User: The target is a DUF4911 domain-containing protein from the Terrabacteria group.

Target sequence: MTTILGIKLFERVTTAADFQKILSEYGCFIKTRIGLHSVSDGICAPNGIVLIEFIGNDETLAEFEKALNSLGKIEIQKMTFK

Starting binder: SRAAAILAKVMEQLLGLVDLLDVIADNQKYYKVSDKQLLRGYSEVEDLGKAIEAGKVSAEEAVRRRKRIQAAVYRLL

In silico complex, binder last:
């Protein structure tokens, strides 16, 4: 089972360390991490998206999502492939 | 005001440093950067960003701190 998470951070600068700490805690379950950055000076420059290829089981995925949601000012979208 | 404009520019530059740290984090094995070094880089950016939002740092000090953070991040490359 492979889950791709799209994680939108609404305050990229002021949540940078807290977000990365969670990723490091689950590092053994993250096969791929890709930060998507703004290509120009847009109105939404303070937010951004990180893509995660997650290889943990459903229970571990739920724990990871709970940790991410505890940050606040975040949105998660998932795609699951069996 | 001039101070507000400078602080807005510093925030924009911090976003650029988050982008660079994301590239390093995406390719962490290639850059041979430890989790501790990476988290330290993100923490420096976050701390300054929070200080700016809270009004706890002058424009001049914000510029000086941003330059030090940038130098530290570039050393990870």
């Amino acid at each position: 089972m492979t889950t791709i998470l799209g994680i939108k951070l609404f305050e990229r600068v002021t949540t940078a360390a807290d977000f990365q700490k969670i990723l490091s805690e689950y590092g053994c379950f993250i096969k791929t991490r890709i930060g998507l950055h703004s290509v120009s000076d847009g109105i939404c420059a303070p937010n951004g998206i990180v893509l995660i290829e997650f290889i943990g089981n459903d229970e571990t995925l739920a724990e990871f999502e709970k940790a991410l949601n505890s940050l606040g000012k975040i949105e998660i979208q998932k795609m699951t492939f069996k | 005001s001039r101070a507000a404009a400078i602080l807005a520019k510093v925030m924009e530059q911090l976003l650029g440093l988050v982008d660079l740290l994301d590239v390093i984090a995406d390719n962490q094995k290639y850059y041979k950067v430890s989790d501790k070094q990476l988290l330290r880089g993100y923490s420096e950016v976050e701390d300054l960003g929070k200080a700016i939002e809270a009004g706890k740092v002058s424009a001049e000090e914000a510029v000086r701190r941003r330059k030090r953070i940038q130098a530290a991040v570039y050393r990870l490359l």

Model: Every structure and binding outcome here is a prediction, with nothing measured.

User: What does V18N do? In the binder's first helix, V18 rests against target V13.

Model: Predicted affinity falls sharply, and the binder has no reliable placement. A polar amide probably suits the nonpolar V13 poorly. The start remains the running best.

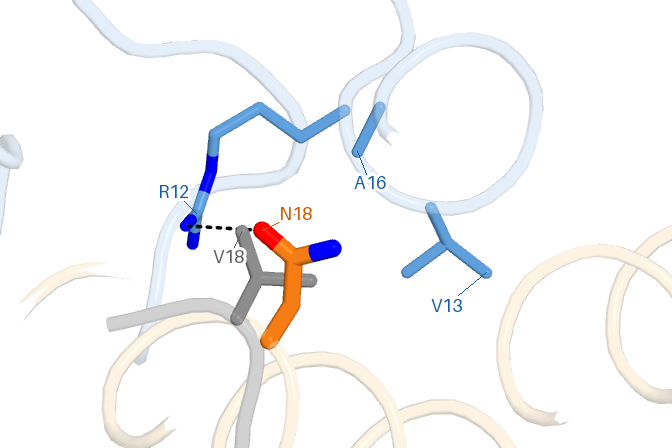
V18N near target R12, V13 and A16, with the old side chain gray, the new one orange and target residues blue. Throughout, dashed lines are the polar contacts of just the one model drawn; only those that persist from model to model count as bonds in the text.

User: And M11Q+E46I+E53M? M11 touches target V13. In helix 2, E46 hydrogen-bonds to the backbone of target A16, A17 and D18, while E53 touches target T14 near E11.

Model: The modelled interaction gets much weaker, leaving no convincing complex. Isoleucine cannot make those hydrogen bonds, which may contribute, but the three changes cannot be separated.

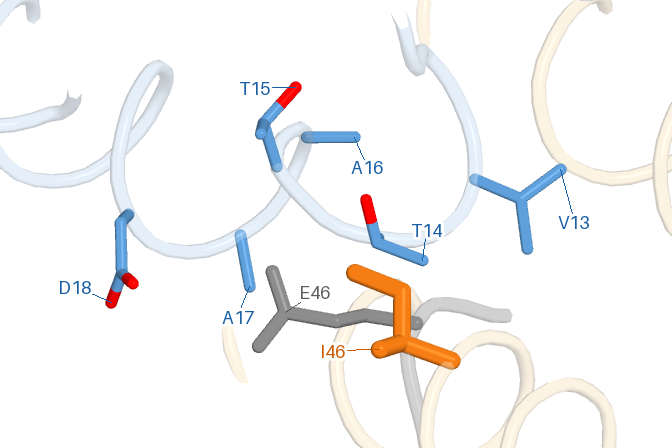
E46I beside target V13 through D18.

User: What about L15V? L15 lies against target R12, V13, A45 and P46.

Model: Predicted affinity holds about level, so L15 stays. Valine meets target V13, C44 and P46, suggesting that a smaller hydrophobic side chain can serve this patch.

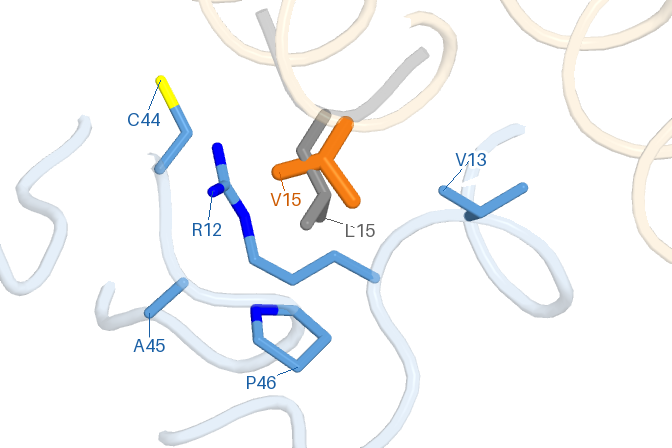
L15V with target R12, V13, C44, A45 and P46.

User: How does L14E+D22E+D35E fare? L14 touches target V13, D22 forms salt bridges with target R12 and R33, and D35 grazes target S24.

Model: This mutant is expected to reduce affinity greatly, and its position on the target is uncertain. A charge beside V13 or disturbed salt bridges could be responsible.

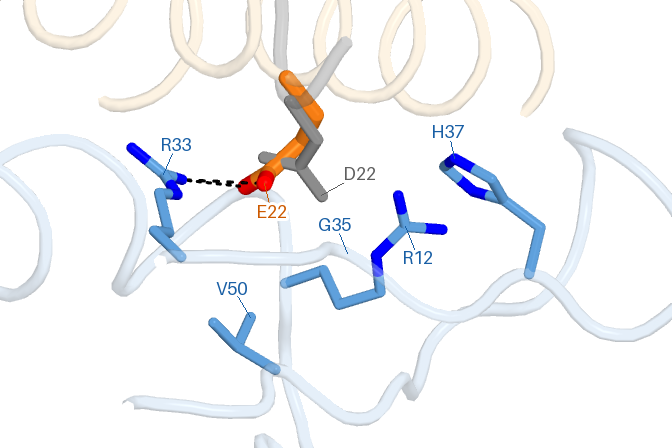
D22E among target R12, R33, G35, H37 and V50.

User: What happens with V45T? V45, in helix 2, only brushes target V13.

Model: The modelled interaction weakens. Threonine brushes V13 too, but despite small gains elsewhere, binder E46 loses its hydrogen bonds to the backbone of target A16 and D18. The more polar residue may alter how the helix sits.

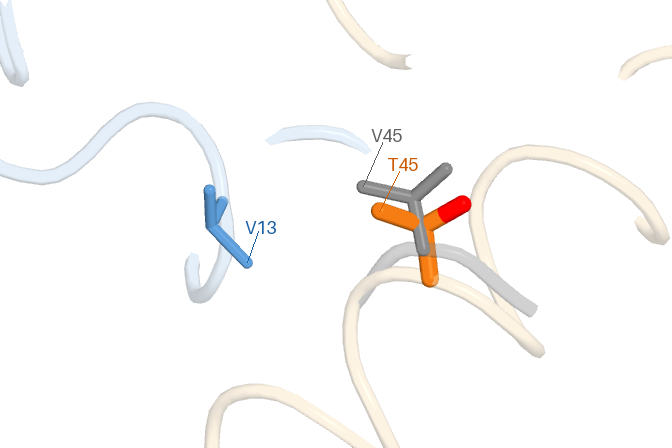
V45T next to target V13.

User: And Q13E? Binder Q13, in helix 1, makes no consistent target contact.

Model: Predicted affinity rises, and this mutant becomes the running best. The glutamate also lacks a steady partner, so contacts do not explain the gain.

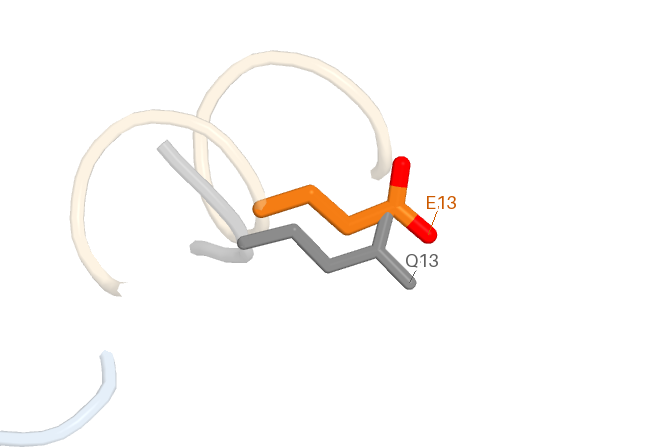
Q13E, with no target residue close enough to draw.

User: What about A25E+D26Q+E53W? A25 touches target R33. D26 pairs with that arginine, touches target I34 and hydrogen-bonds to the backbone of G35. E53 sits near target E11.

Model: The combination is expected to reduce affinity. E25 gains a salt bridge to R33 and W53 reaches target A45, but Q26 only skims the aspartate's partners, and binder D19 loses its bridge to target R12. The new contacts may not make up for those of D26.

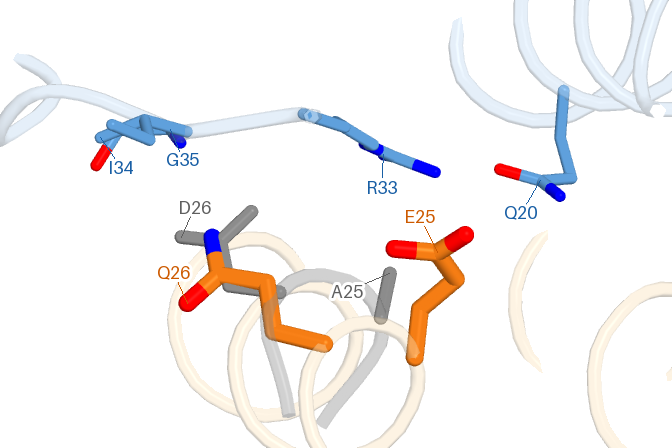
D26Q and A25E with target Q20, R33, I34 and G35.

User: What does D19A do? D19 pairs with target R12 and touches H37.

Model: Predicted affinity is essentially unchanged, and D19 stays. Alanine keeps the H37 contact, while binder D26 adds packing against target R33. The lost salt bridge appears dispensable.

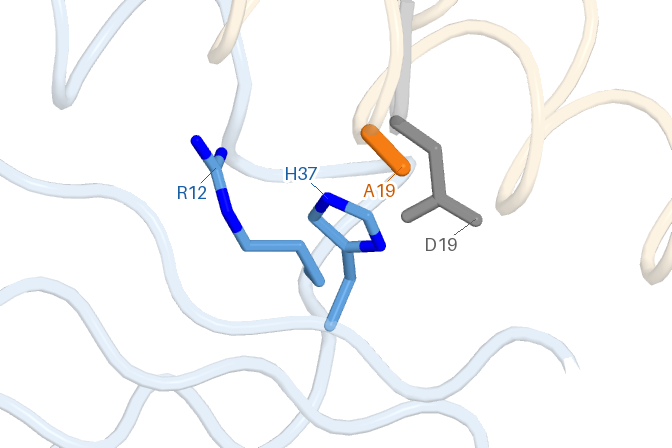
D19A beside target R12 and H37.

User: And L15Y+V18N+L39T? L15 and V18 both touch target R12 and V13, with L15 also reaching the C44 to P46 loop. L39 meets target A17, Q20 and K21.

Model: Predicted affinity drops steeply, with no dependable bound arrangement. V18N did the same alone and could be enough here, though the other changes may contribute.

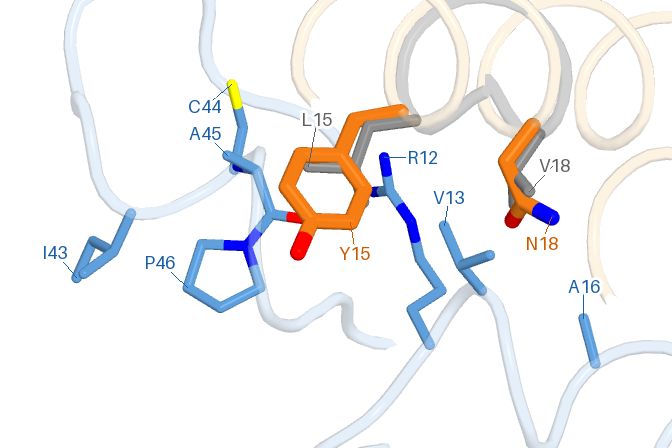
L15Y and V18N with target R12, V13, A16 and I43 through P46.

User: How about E46Q? E46 binds the backbone of target A16, A17 and D18, close to the negative side chain of D18.

Model: The modelled interaction gets stronger, and E46Q joins Q13E in the running best. Glutamine keeps the backbone hydrogen bonds and adds one to the D18 side chain. The neutral amide probably relieves repulsion while keeping the same reach.

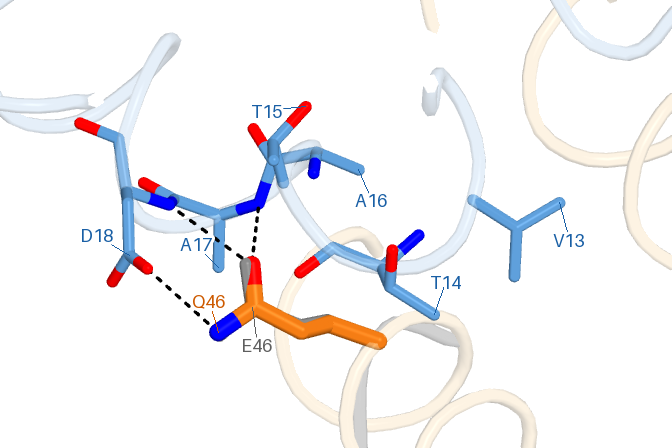
E46Q beside target V13 through D18.

User: What comes of D26V+Y42V+G49L? D26 engages target R33, I34 and G35. Y42 lies over target A16, A17 and Q20 and hydrogen-bonds to R33. G49 grazes target V13 and T14.

Model: This is expected to reduce affinity severely, and no trustworthy complex emerges. The valines cannot supply either polar link to R33, and leucine may crowd the space at 49. Any of these could matter.

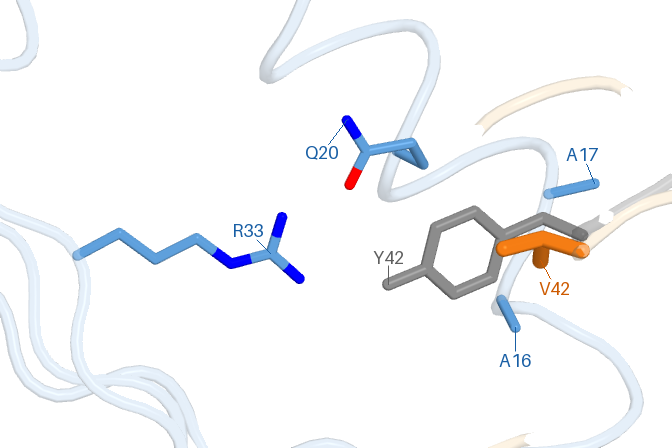
Y42V with target A16, A17, Q20 and R33.

User: And Y42Q alone, replacing that ring against target A16, A17, Q20 and R33?

Model: Predicted affinity falls a long way. Glutamine still touches the first three but loses the hydrogen bond to R33. Tyrosine's reach and broad, rigid ring probably both help.

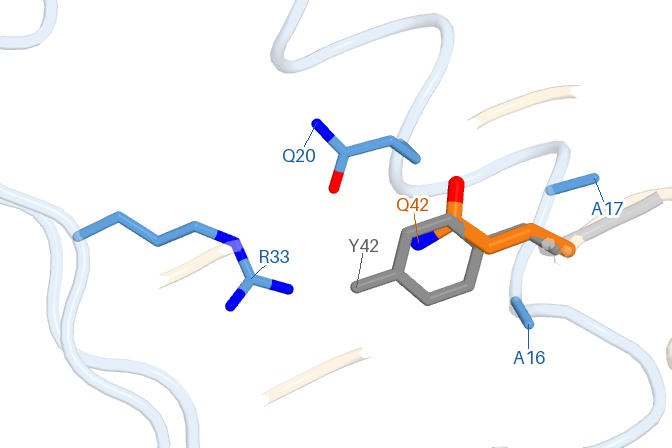
Y42Q with target A16, A17, Q20 and R33.

User: What about D22E by itself? D22 bridges target R12 and R33 and touches H37.

Model: The modelled interaction gets weaker. Glutamate loses both salt bridges and makes only a glancing contact with R33. Since the charge is the same, the extra methylene likely puts the carboxylate out of position.

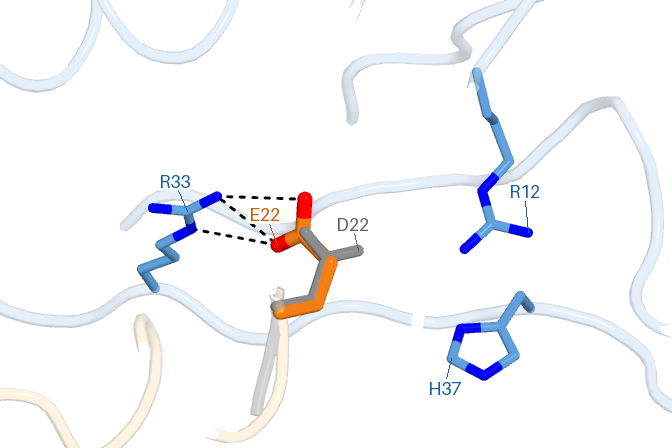
D22E with target R12, R33 and H37.

User: How does K50L do? K50, in helix 2, rests on target T14.

Model: Little change in affinity is expected, so K50 stays. Leucine touches T14 as well, suggesting that this contact needs no charge.

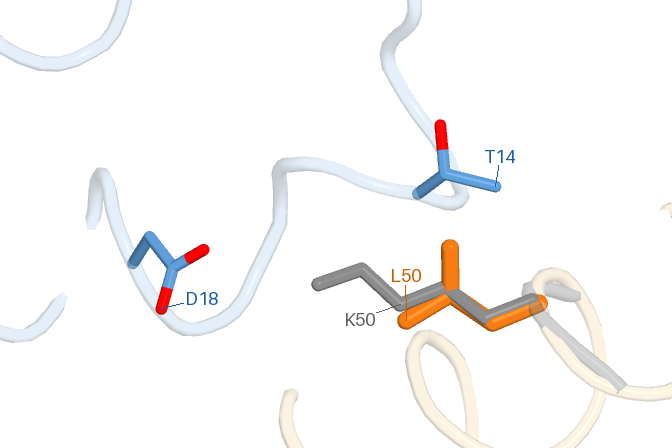
K50L near target T14 and D18.

User: And E12H? Binder E12, in helix 1, just reaches target C44.

Model: The modelled interaction is about as strong as before, and E12 is retained. Histidine finds no lasting contact, which fits a peripheral position.

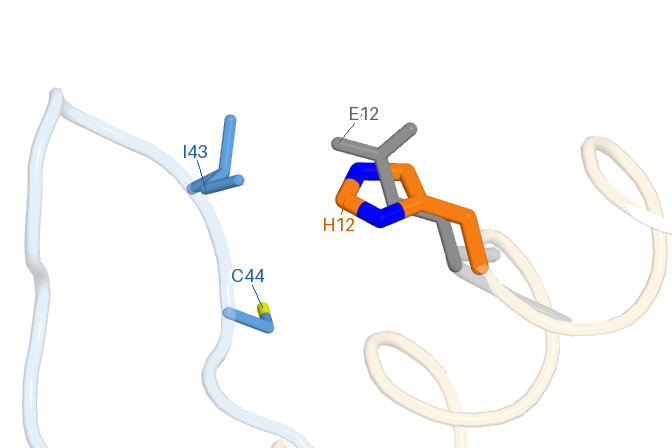
E12H near target I43 and C44.

User: What about Q37E+Q46K+Y74K? Q46 hydrogen-bonds to target D18 and the nearby backbone. Q37 in helix 2 and Y74 in helix 3 have no regular target partners.

Model: The trio is expected to enhance affinity, and all three enter the running best. K46 trades the hydrogen bonds for a salt bridge with D18. Binder D35 gains a hydrogen bond to target S24, and binder L38 and L39 meet target Q20, while binder V18 loses target V13 and L39 loses target A17. Charge pairing is a plausible cause, but Q46K is not tested alone.

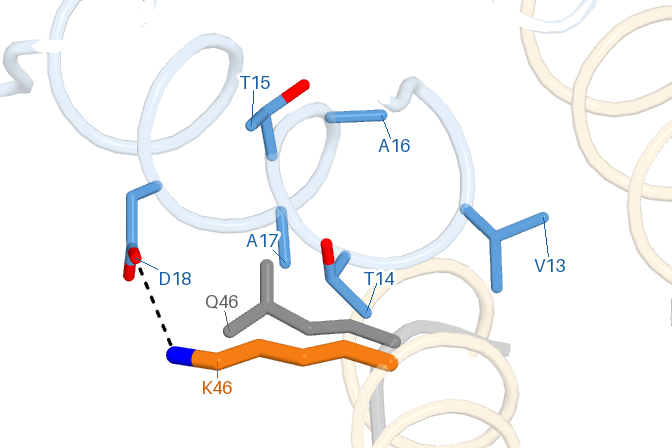
Q46K beside target V13 through D18.

User: What does E53Q do? E53 sits near the like charge of target E11.

Model: Predicted affinity hardly moves, so E53 stays. Glutamine brushes target T14, and binder D22 loses its bridge to target R12. Either the repulsion is minor or its relief is offset.

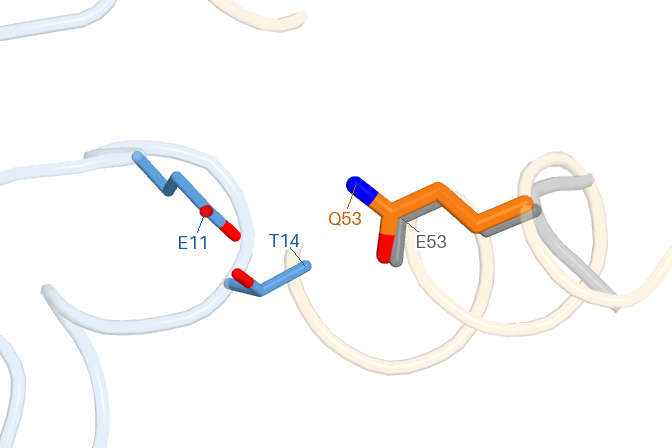
E53Q with target E11 and T14.

User: And L15Y+A25L+E53D? L15 fits against target R12, V13 and the C44 to P46 loop, A25 touches target R33, and E53 is near target E11.

Model: The modelled interaction becomes far weaker. Y15 lacks the contacts with target C44 and A45. L25 reaches target Q20, but binder L38 and L39 leave it, and binder Y42 loses its hydrogen bond to R33. Added bulk may shift the helices, though no single change can be blamed.

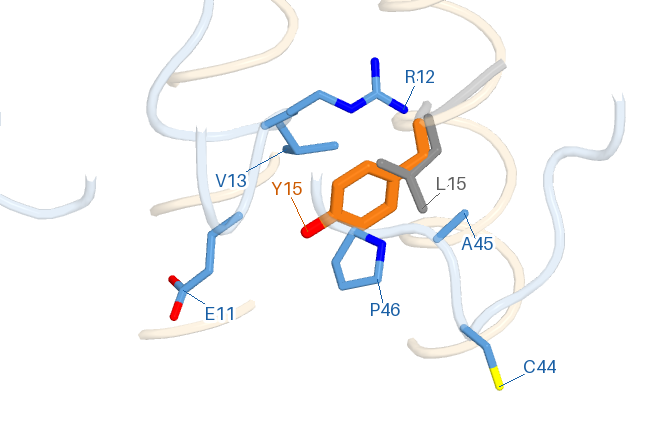
L15Y among target E11, R12, V13, C44, A45 and P46.

User: How about D22L+D26A+V45E? Both aspartates pair with target R33, D22 also pairs with target R12, and V45 touches target V13.

Model: Predicted affinity plunges, and the binder cannot be placed with confidence. Removing two acidic partners of R33 while putting a charge beside V13 probably harms both polar and nonpolar regions.

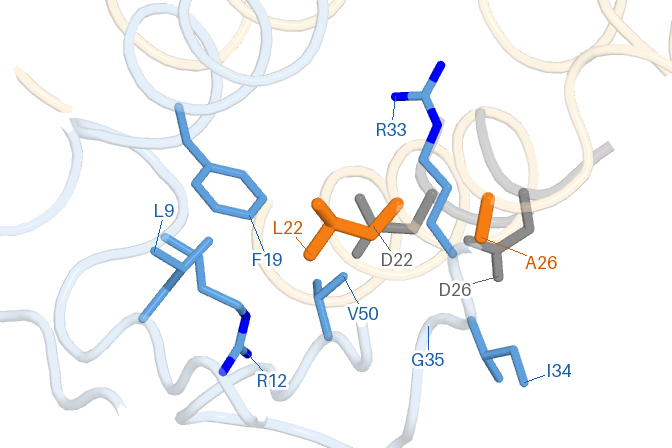
D22L and D26A with target residues including R12, R33, I34 and G35.

User: Which design comes out best, and what does this target want?

Model: The best carries Q13E+Q37E+E46K+Y74K relative to the start, with much higher predicted affinity and a confidently modelled interface.

Final binder: SRAAAILAKVMEELLGLVDLLDVIADNQKYYKVSDKELLRGYSEVKDLGKAIEAGKVSAEEAVRRRKRIQAAVKRLL

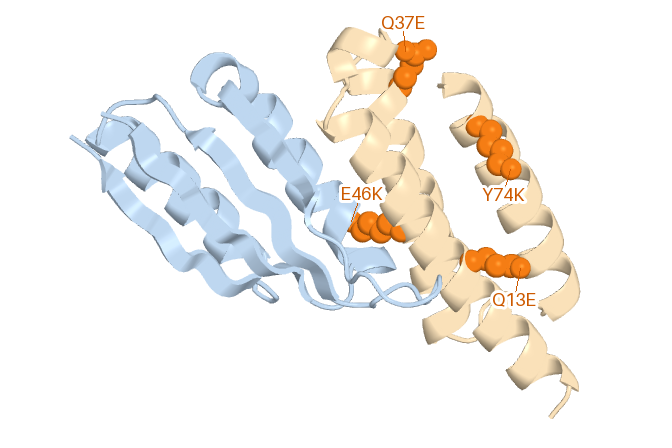
The final complex, with the target pale blue, the binder pale orange and side chains that differ from the start as orange spheres.

The predictions favor surrounding target R33 with short acidic side chains at binder positions 22 and 26 and tyrosine at 42. Single changes support D22 and Y42, whereas the case for D26 rests on its contacts and on combined changes. Around target V13 and the nearby loop, they favor nonpolar residues at binder positions 11, 14, 15, 18 and 45, with the most direct evidence at 18 and 45. Facing target D18, position 46 does better with glutamine than glutamate, and lysine belongs to the best combination.

The predictions tolerate E12H, L15V, D19A, K50L and E53Q, and favor Q13E for reasons the contacts do not reveal. They argue against polar side chains at 18 or 45, a longer acid at 22, removing the tyrosine at 42 and, less certainly, a bulky ring at 15.